The binder covers an exposed strand of its target, a GIY-YIG domain-containing protein from Pseudomonadota, along with a neighbouring patch of aromatic, aliphatic and charged side chains. Structures and binding effects alike are computed estimates that would need experimental confirmation.

Target sequence: MSFFQHVVYKITFPNGKIYVGMDIGNPGHSIRYFGSWDRDLVSRDFTREQLADFTLRKQILFESNDKAEIARMESHFIRELRSNEPAIGYNQTHRGQPIPEPKDQ

Starting binder, a 69-residue minibinder: QDEEEEALDKVIEKYYPKIKKLKKGDVIVIRYYLPSPDGKKKLLEIEITIEDDGNGTPKIVITIRRLLQ

The predicted pose of the binder on its target:
């Protein structure tokens, strides 16, 4: 059984920039904590020496069995933490749009 | 990169029961050495802790250090 169900997480990089992501998975899949950020975008901000000793911090922000709730919460944290703004984070700029709740249909 | 993700998956899976029992103040530290194509070693150091989120709610924090050589 997975320790985590579905999660929203925040990565903090050595320069203080962040990335917000989600992991929608069955038991084995949700264990992976590395994110899907653009590796080239991140690498541009660091020297070779910094990349040779590189520490990142991953925090679980939210857990749920409801995939739609996870998607809504990921968008919420991207917007609240502003991780889609290049000066603050590495999320793509179009991320963070509110996702309507299903019951409003 | 893929090797690092697989190593983290293995660590989380192996330490899963202990991670579920973590309390504030506990720490799990795992050091995992990976070979590299250039003959040098890569250290993957994984630290798992419980921290407050500012409201007193315990949250899992994973710190991953990659050291080439």
């Amino acid at each position: 059984m997975s320790f985590f169900q579905h999660v929203v997480y925040k990565i903090t990089f050595p320069n203080g920039k962040i990335y917000v992501g989600m992991d929608i998975g069955n038991p084995g899949h949700s264990i992976r904590y590395f994110g899907s950020w653009d590796r080239d975008l991140v690498s541009r901000d660091f020297t070779r020496e910094q990349l040779a000793d590189f520490t990142l911090r991953k925090q679980i922000l939210f857990e749920s069995n409801d995939k739609a709730e996870i998607a809504r919460m990921e968008s919420h944290f991207i917007r609240e933490l502003r991780s889609n703004e290049p000066a603050i984070g590495y999320n793509q700029t179009h991320r963070g749009q509110p996702i309507p709740e299903p019951k409003d249909q | 990169q893929d090797e690092e993700e697989e190593a983290l998956d293995k660590v989380i899976e192996k330490y899963y029961p202990k991670i579920k029992k973590l309390k504030k103040g506990d720490v799990i530290v795992i050091r995992y050495y990976l070979p590299s194509p250039d003959g040098k070693k890569k250290l993957l150091e994984i630290e798992i802790t419980i921290e407050d989120d500012g409201n007193g709610t315990p949250k899992i924090v994973i710190t991953i250090r990659r050291l080439l050589q």

At the start, the binder's third strand pairs with the target's backbone from Ala52 to Ile60, while its first helix lies against target Phe3, Ile31, Arg32 and Phe34. Residues belong to the binder unless marked as the target's.

## Design 1

The binder is altered by p.Ile62Val + p.Thr63Arg + p.Arg65Phe, all in the third strand. Ile62 pairs with target Lys58, Thr63 grazes target Thr55 to Arg57, and Arg65 forms a salt bridge with target Asp53. The predicted grip is greatly loosened, and no reliable pose emerges. Phenylalanine cannot keep the salt bridge, and target Arg57 may repel the new arginine.

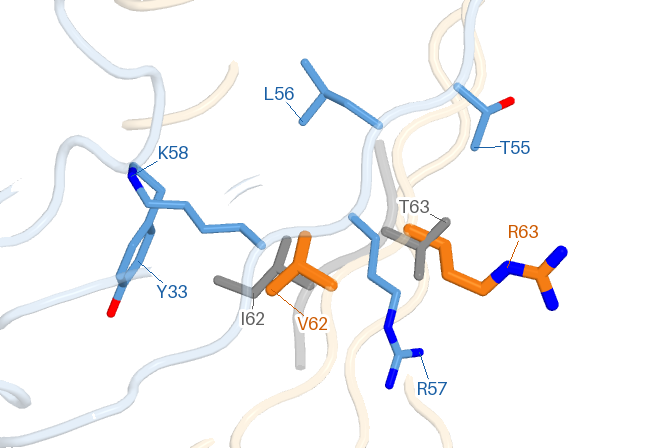
p.Ile62Val and p.Thr63Arg, laid onto the earlier pose near target Thr55 to Lys58, with old side chains gray, new ones orange and target residues blue. Only one of the repeated predictions is pictured each time, with dashes for its possible hydrogen bonds; the text goes by what most predictions agree on, which may be fewer bonds.

## Design 2

The changes are p.Ile12Leu + p.Ile30Tyr + p.Ser36Pro + p.Arg66Pro. Helical Ile12 touches target Ile31, Arg66 pairs with the backbone of target Phe54, and the first-strand residues Ile30 and Ser36 make no steady contact. Engineered into the running best, they sharply loosen predicted binding, leaving the placement uncertain. Proline lacks an amide hydrogen, so either substitution could disrupt strand pairing.

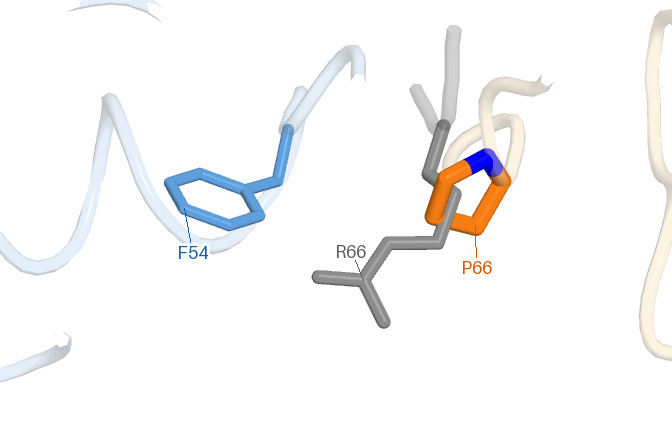
p.Arg66Pro beside target Phe54.

## Design 3

With p.Glu5Gln + p.Lys20Ile + p.Leu67Phe, the helix positions involved rest on target Phe34 and Phe3, respectively, and the strand position on target Asp53. This variant is predicted to perform worse than the running best. Gln5 hydrogen-bonds to the backbone of target Arg32, Phe67 keeps its neighbour, and Ile20 loses contact. Reduced packing on the target's phenylalanines may be the cost.

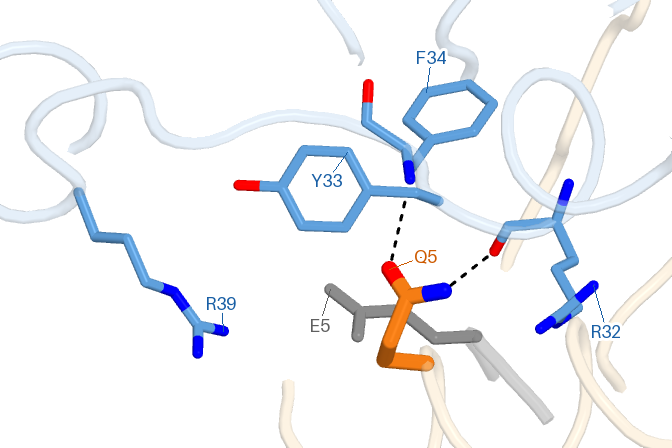
p.Glu5Gln near target Arg32, Phe34 and Arg39.

## Design 4

In p.Tyr16Ile + p.Ile60Ala + p.Arg65Tyr, the outgoing residues touch target Phe3, pair with target Ile60 and bridge to target Asp53, respectively. Once these changes are made, the binder is expected to bind more loosely. Ile16 reaches target Phe3 and Pro27, but Ala60 and Tyr65 only skim the surface. The pose shifts and Ile62 loses its backbone pairing. A new salt bridge from Glu5 to target Arg32 apparently cannot offset the weakened strand.

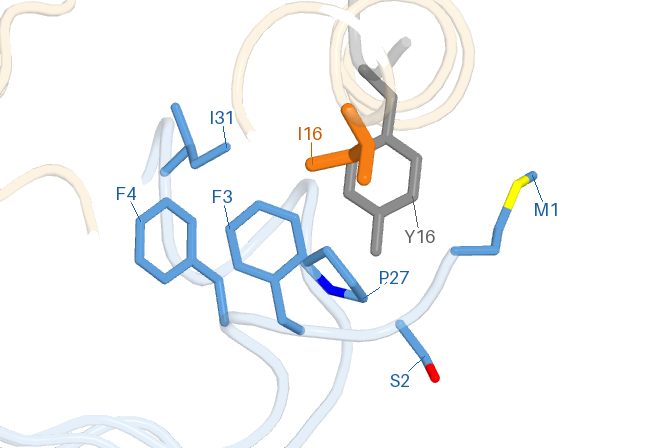
p.Tyr16Ile near target Phe3, Pro27 and Ile31.

## Design 5

The binder receives p.Glu4Asp + p.Tyr16Met + p.Glu51Gln. Glu4 and Tyr16 lie against target Phe34 and Phe3, while second-strand Glu51 bridges to target Arg57. The modelled grip stays about as it was. Asp4 loses contact, Met16 touches target Phe3 and Phe4, and Gln51 hydrogen-bonds to target Arg57 and Gln59. The pose shifts, moving Leu8 from target Phe34 to Arg32. Gains and losses seem to balance.

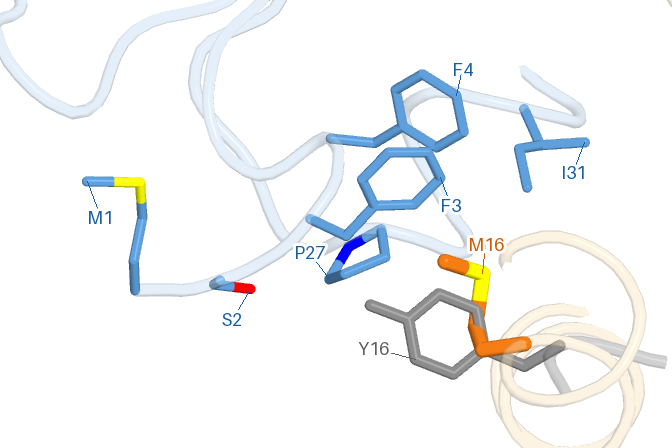
p.Tyr16Met near target Phe3 and Phe4.

## Design 6

Both ends change in p.Gln1Glu + p.Leu67Arg + p.Leu68Phe. Gln1 has no steady partner, Leu67 touches target Asp53, and Leu68 both touches and pairs with target Ala52. Introduced into the running best, these changes loosen computed binding. Arg67 forms no salt bridge, and the contacts remain the same, so they do not explain the decline.

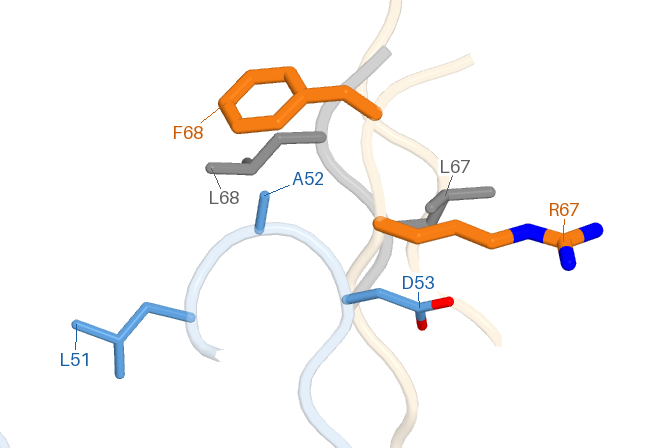
p.Leu68Phe and p.Leu67Arg beside target Leu51, Ala52 and Asp53.

## Design 7

The set p.Glu5Ile + p.Val61Lys + p.Leu68Met replaces residues resting on target Phe34, on target Arg57 and Gln59, and on target Ala52, respectively. The variant performs far worse than the running best in prediction, with no dependable pose. Lys61 would put a positive charge beside target Arg57, a plausible but unisolated cause.

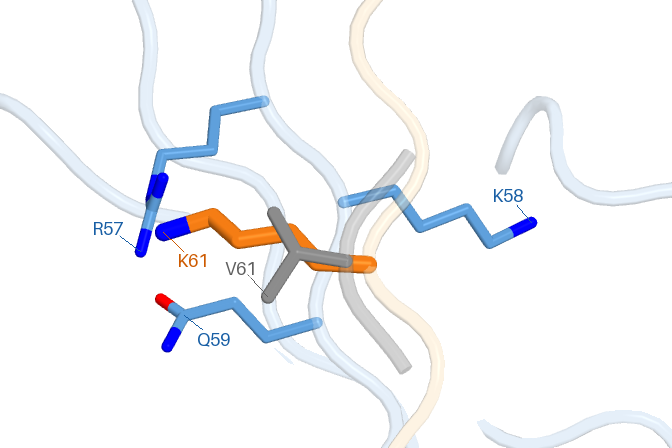
p.Val61Lys, laid onto the earlier pose, near target Arg57, Lys58 and Gln59.

## Design 8

Here the changes are p.Glu4Gln + p.Ile12Phe + p.Arg65Glu. Glu4 touches target Phe34, Ile12 touches target Ile31, and Arg65 bridges to target Asp53. With them in place, the binder is predicted to bind much more loosely, and its position is unresolved. Glu65 would turn attraction into repulsion, and Phe12 may crowd the helix contact.

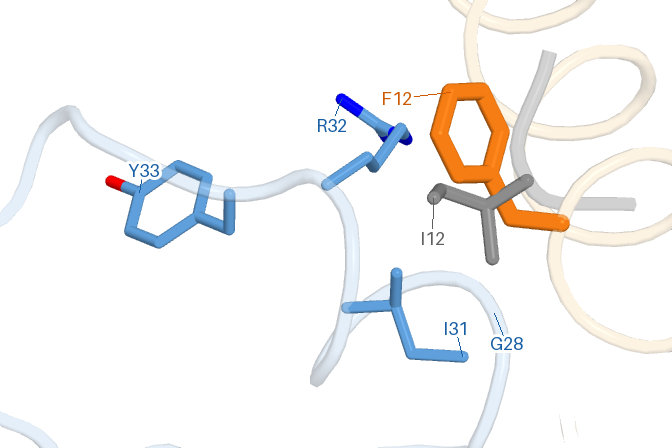
p.Ile12Phe near target Gly28, Ile31 and Arg32.

## Design 9

The binder is altered by p.Asp9Glu + p.Thr57Arg + p.Ile60Pro. Asp9 touches target Arg32 and hydrogen-bonds to its backbone, Thr57 makes no steady contact, and Ile60 pairs with target Ile60. The predicted grip tightens, and all these changes carry forward in the new running best.

Glu9 forms a salt bridge with target Arg32, probably helped by its longer reach. Pro60 gives up backbone pairing but settles against target Phe3, Ile50 meets target Met1, and the binder's Arg57 stays unengaged. The new charge pairing and nonpolar packing may both contribute.

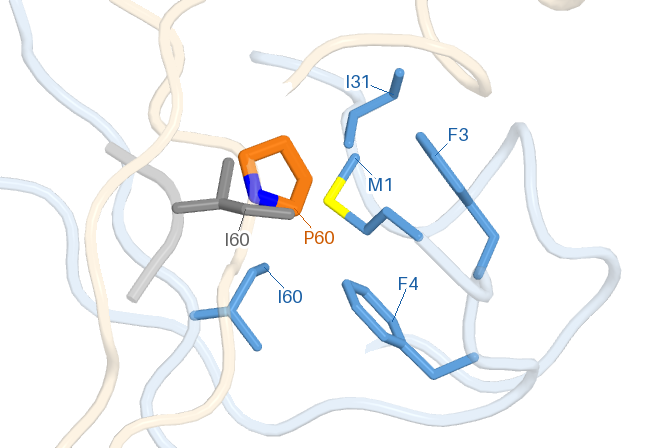
p.Ile60Pro near target Met1, Phe3 and Ile60.

## Design 10

Next is p.Leu8Asn + p.Tyr16Phe + p.Ile62Asp. In the running best, Leu8 touches target Arg32, Tyr16 touches target Gly28, and Ile62 rests on target Ile31 and Lys58, also pairing with the latter. These changes greatly loosen modelled binding, and no trustworthy pose is found. Burying polar Asn8 or charged Asp62 in place of a hydrophobic side chain is probably costly.

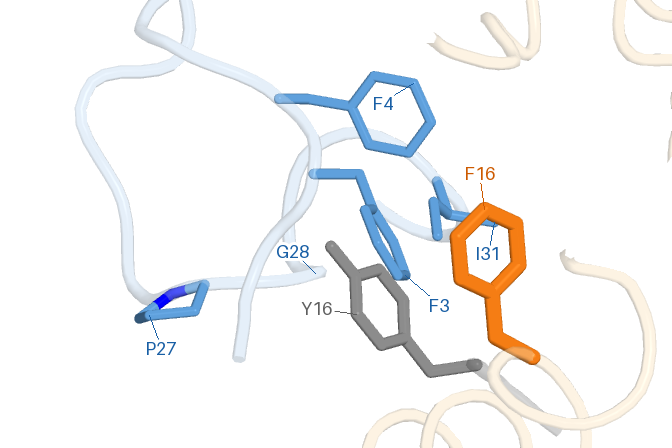
p.Tyr16Phe near target Phe3, Gly28 and Ile31.

## Design 11

The changes p.Gln1Ser + p.Ile12Ala + p.Arg65Glu affect a hydrogen bond to target Arg39, packing against target Ile31 and the salt bridge to target Asp53, respectively. This variant is computed to perform far worse than the running best and cannot be placed reliably. Alanine may leave a gap, while Glu65 again sets acid against acid.

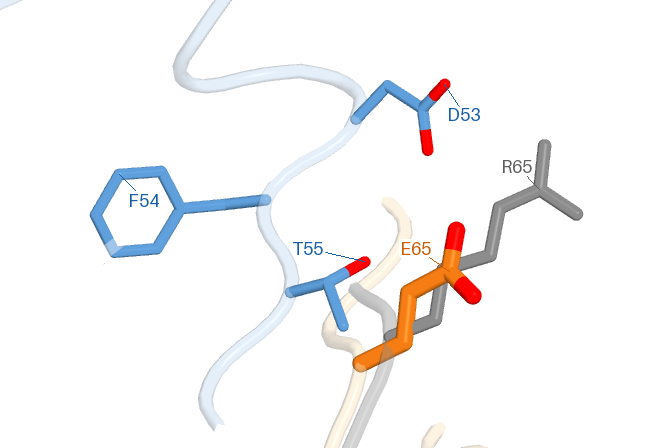
p.Arg65Glu beside target Asp53, Phe54 and Thr55.

## Design 12

This design carries p.Tyr16Phe + p.Lys59Ser + p.Thr63Val + p.Leu67Thr. Tyr16 touches target Gly28, Lys59 touches target Ile60 and bridges to target Glu63, Thr63 skims the target strand, and Leu67 touches target Asp53. Once they are made, the binder is expected to bind more loosely.

Phe16 spreads over target Pro27, Gly28 and Ile31, and Val63 meets target Arg57. Ser59 hydrogen-bonds to the backbone of target Ile60, and Thr67 to target Asp53. Losing the Lys59 salt bridge and Gln1's packing against target Arg39 may outweigh these additions.

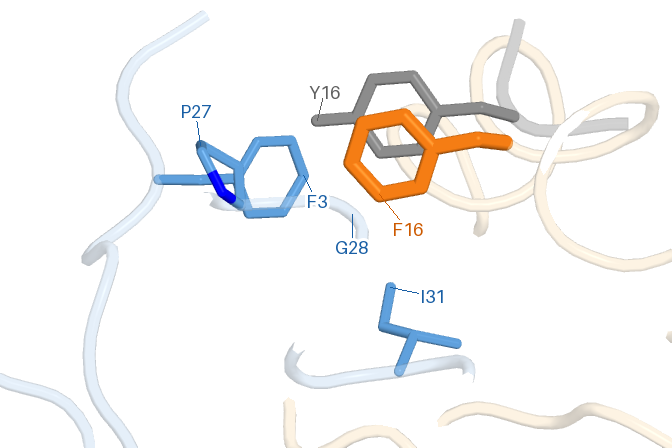
p.Tyr16Phe beside target Pro27, Gly28 and Ile31.

## Design 13

The binder takes p.Gln1Tyr + p.Lys20Val + p.Glu51Tyr + p.Arg65Glu. Gln1 hydrogen-bonds to target Arg39, Lys20 brushes target Met1 and Phe3, and Glu51 and Arg65 bridge to target Arg57 and Asp53. The predicted grip is greatly loosened, with no credible pose. Neither salt bridge can survive, and the recurring charge reversal at position 65 is a strong suspect.

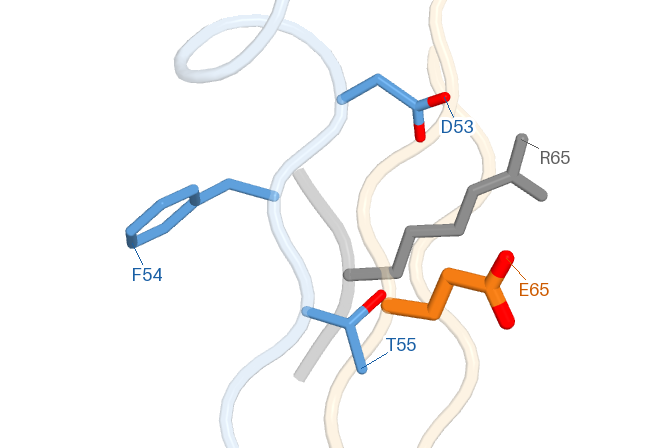
p.Arg65Glu near target Asp53 and Thr55.

## Design 14

The set is p.Ile12Leu + p.Tyr16Glu + p.Gly54Val + p.Ile64Val. Ile12 and Tyr16 touch target Ile31 and Gly28, the loop residue Gly54 has no steady partner, and Ile64 pairs with target Leu56. Engineered into the running best, these changes tighten predicted binding, and all carry forward.

Leu12 touches target Ile31 and Arg32, and Glu16 bridges to that arginine. Val54 pairs with target Leu61 and nestles against target Leu61, Phe62 and Phe77, while the binder's Asp53 also reaches target Leu61. Val64 keeps its pairing and touches target Phe34. The added hydrophobic patch and complementary charge are likely contributors. Leu12's presence here suggests that other changes were responsible in design 2.

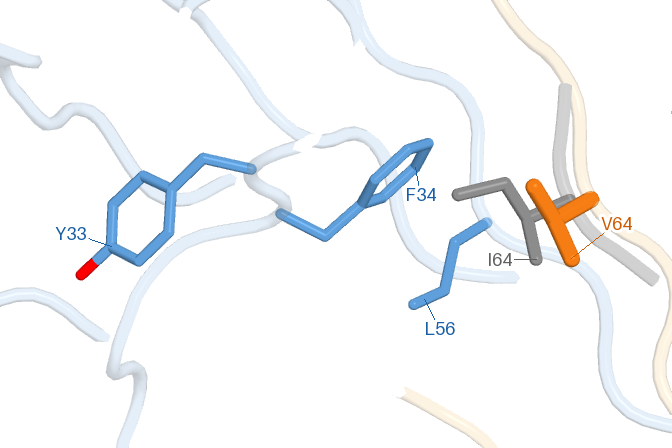
p.Ile64Val near target Tyr33, Phe34 and Leu56.

## Design 15

With p.Glu51Gln + p.Asp53Lys + p.Val54Phe + p.Arg66Met, the outgoing residues bond to target Arg57 and Gln59, touch target Leu61, cover the Leu61–Phe62–Phe77 target patch, and pair with target Phe54, respectively. The variant is predicted to perform far worse than the running best. Met66 keeps its pairing and adds packing against target Phe54 and Leu56, but Gln51 nearly disengages, and the binder's Lys53 and Phe54 lose contact. Since Gln51 was tolerated in design 5, the detached loop seems the likelier cause.

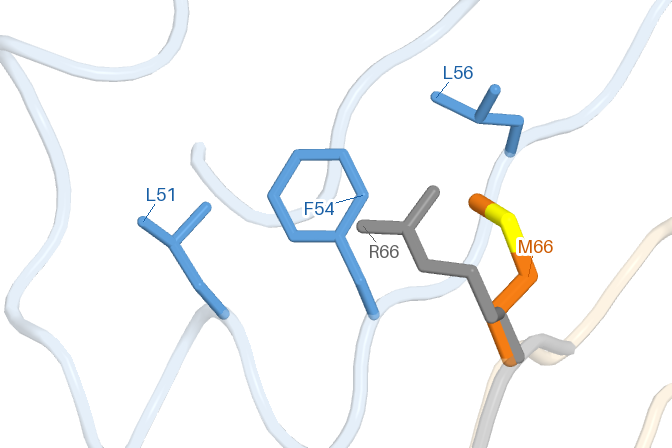
p.Arg66Met near target Leu51, Phe54 and Leu56.

## Design 16

The changes are p.Ile19Leu + p.Ile62Gln + p.Val64Phe + p.Leu67Tyr. Ile19 and Ile62 touch target Ile31, Ile62 and Val64 touch target Phe34, and Leu67 touches target Asp53. So altered, the binder is modelled to bind much more loosely.

Leu19 moves to target Phe3, Gln62 hydrogen-bonds to the backbone of target Ile31, Phe64 adds target Lys58, and Tyr67 stays by target Asp53. Pairing at positions 62 and 64 survives, but the pose shifts and Val54 leaves target Leu61 and Phe62. Extra bulk or polarity at the centre may pry the loop away.

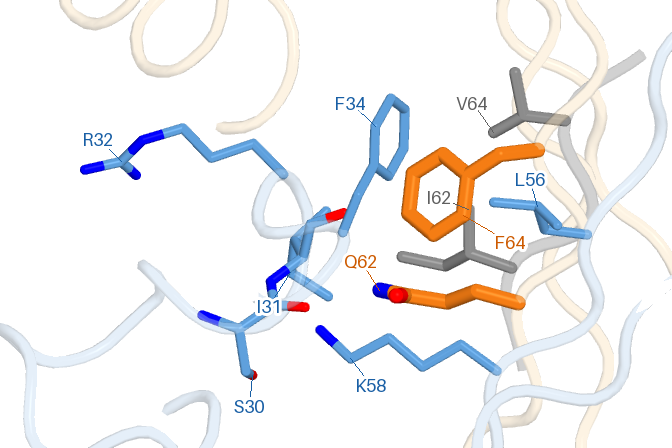
p.Ile62Gln and p.Val64Phe near target Ile31, Phe34 and Lys58.

## Design 17

The binder is altered by p.Val54Glu + p.Lys59Gln + p.Thr63Asp + p.Leu68Ile. Val54 covers the hydrophobic patch around target Phe62, Lys59 bridges to target Glu63, Thr63 skims the target strand, and Leu68 touches and pairs with target Ala52. The computed grip is about unchanged, and the running best stands.

Glu54 retains only target Phe77, Gln59 hydrogen-bonds to target Glu63, and Ile68 keeps just its backbone pairing. Asp63 takes over from Glu51 in bridging to target Arg57. That bridge may offset the losses, though the contacts do not fully explain the tie.

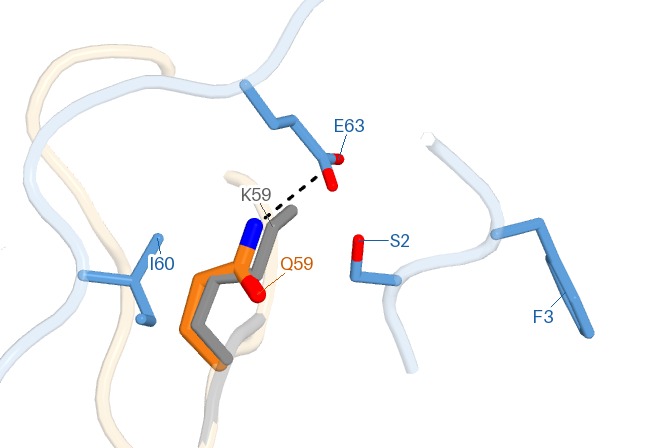
p.Lys59Gln near target Ile60 and Glu63.

## Design 18

In p.Asn55Gln + p.Thr63Val + p.Leu67Thr, the loop residue Asn55 grazes target Phe62, Thr63 grazes the target strand, and Leu67 touches target Asp53. Added to the running best, these changes roughly preserve predicted binding and are not kept. Gln55 touches target Phe62 and hydrogen-bonds to the backbone of target Glu63, Val63 meets target Arg57, and Thr67 mostly withdraws. Small gains and losses apparently cancel.

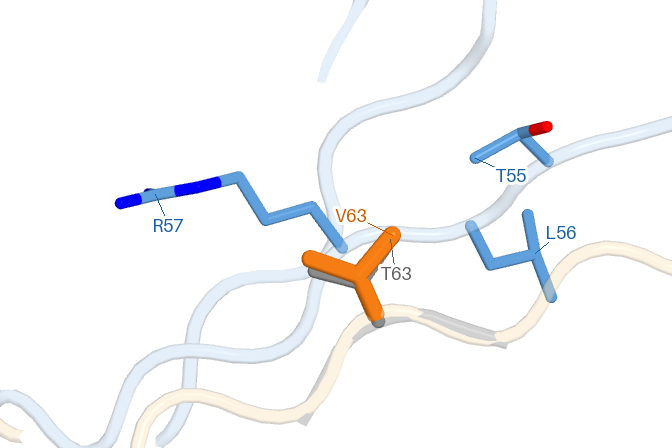
p.Thr63Val beside target Thr55, Leu56 and Arg57.

## Design 19

The changes p.Glu16Thr + p.Val54Lys + p.Val61Tyr replace the acid bridging to target Arg32, the valine on the patch around target Phe62, and the valine against target Arg57 and Gln59. This variant is expected to perform far worse than the running best. Tyr61 keeps its neighbours, but Thr16 only brushes target Ile31, Lys54 disengages, and Glu51 loses its bridge to target Arg57. Losing charge pairs and loop packing together probably explains the drop.

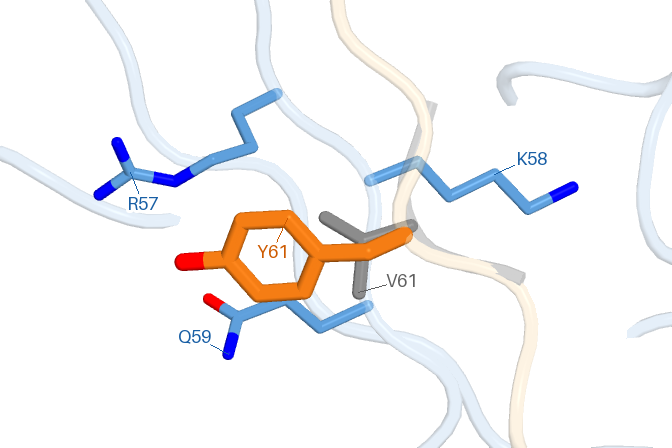
p.Val61Tyr beside target Arg57, Lys58 and Gln59.

## What the predictions favor

The overall best is design 14, which includes the changes from design 9. It has a confidently modelled interface and is predicted to bind far better than the start.

Final binder: QDEEEEALEKVLEKYEPKIKKLKKGDVIVIRYYLPSPDGKKKLLEIEITIEDDVNGRPKPVITVRRLLQ

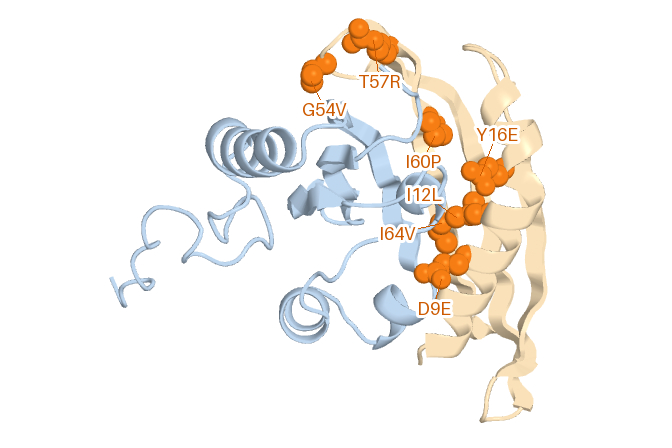
The whole final complex, with the target pale blue, the binder pale orange and side chains that differ from the start as orange spheres.

Because changes always come in groups, individual preferences remain inferences. The predictions favor a third strand that pairs with the target through positions 62, 64, 66 and 68, with isoleucine at 62 and a compact aliphatic residue at 64 facing target Ile31 and Phe34. Proline suits position 60, beside target Phe3, but is suspect at 66. Valine at 54 extends the interface onto target Leu61, Phe62 and Phe77, although glutamate is tolerated in one combination.

On the helix, the models favor aliphatic residues at 8, 12 and 19, with glutamates at 9 and 16 around target Arg32 and at 5 facing target Arg39. Along the strands, they favor Arg65 opposite target Asp53, Lys59 or glutamine near target Glu63, and an acid or hydrogen-bonding partner for target Arg57.

The choices to avoid, on these predictions, are replacing Arg65, especially with an acid, putting polar residues at 62, alanine or phenylalanine at 12, lysine at 54 or 61, and aromatic bulk at 54 or 64.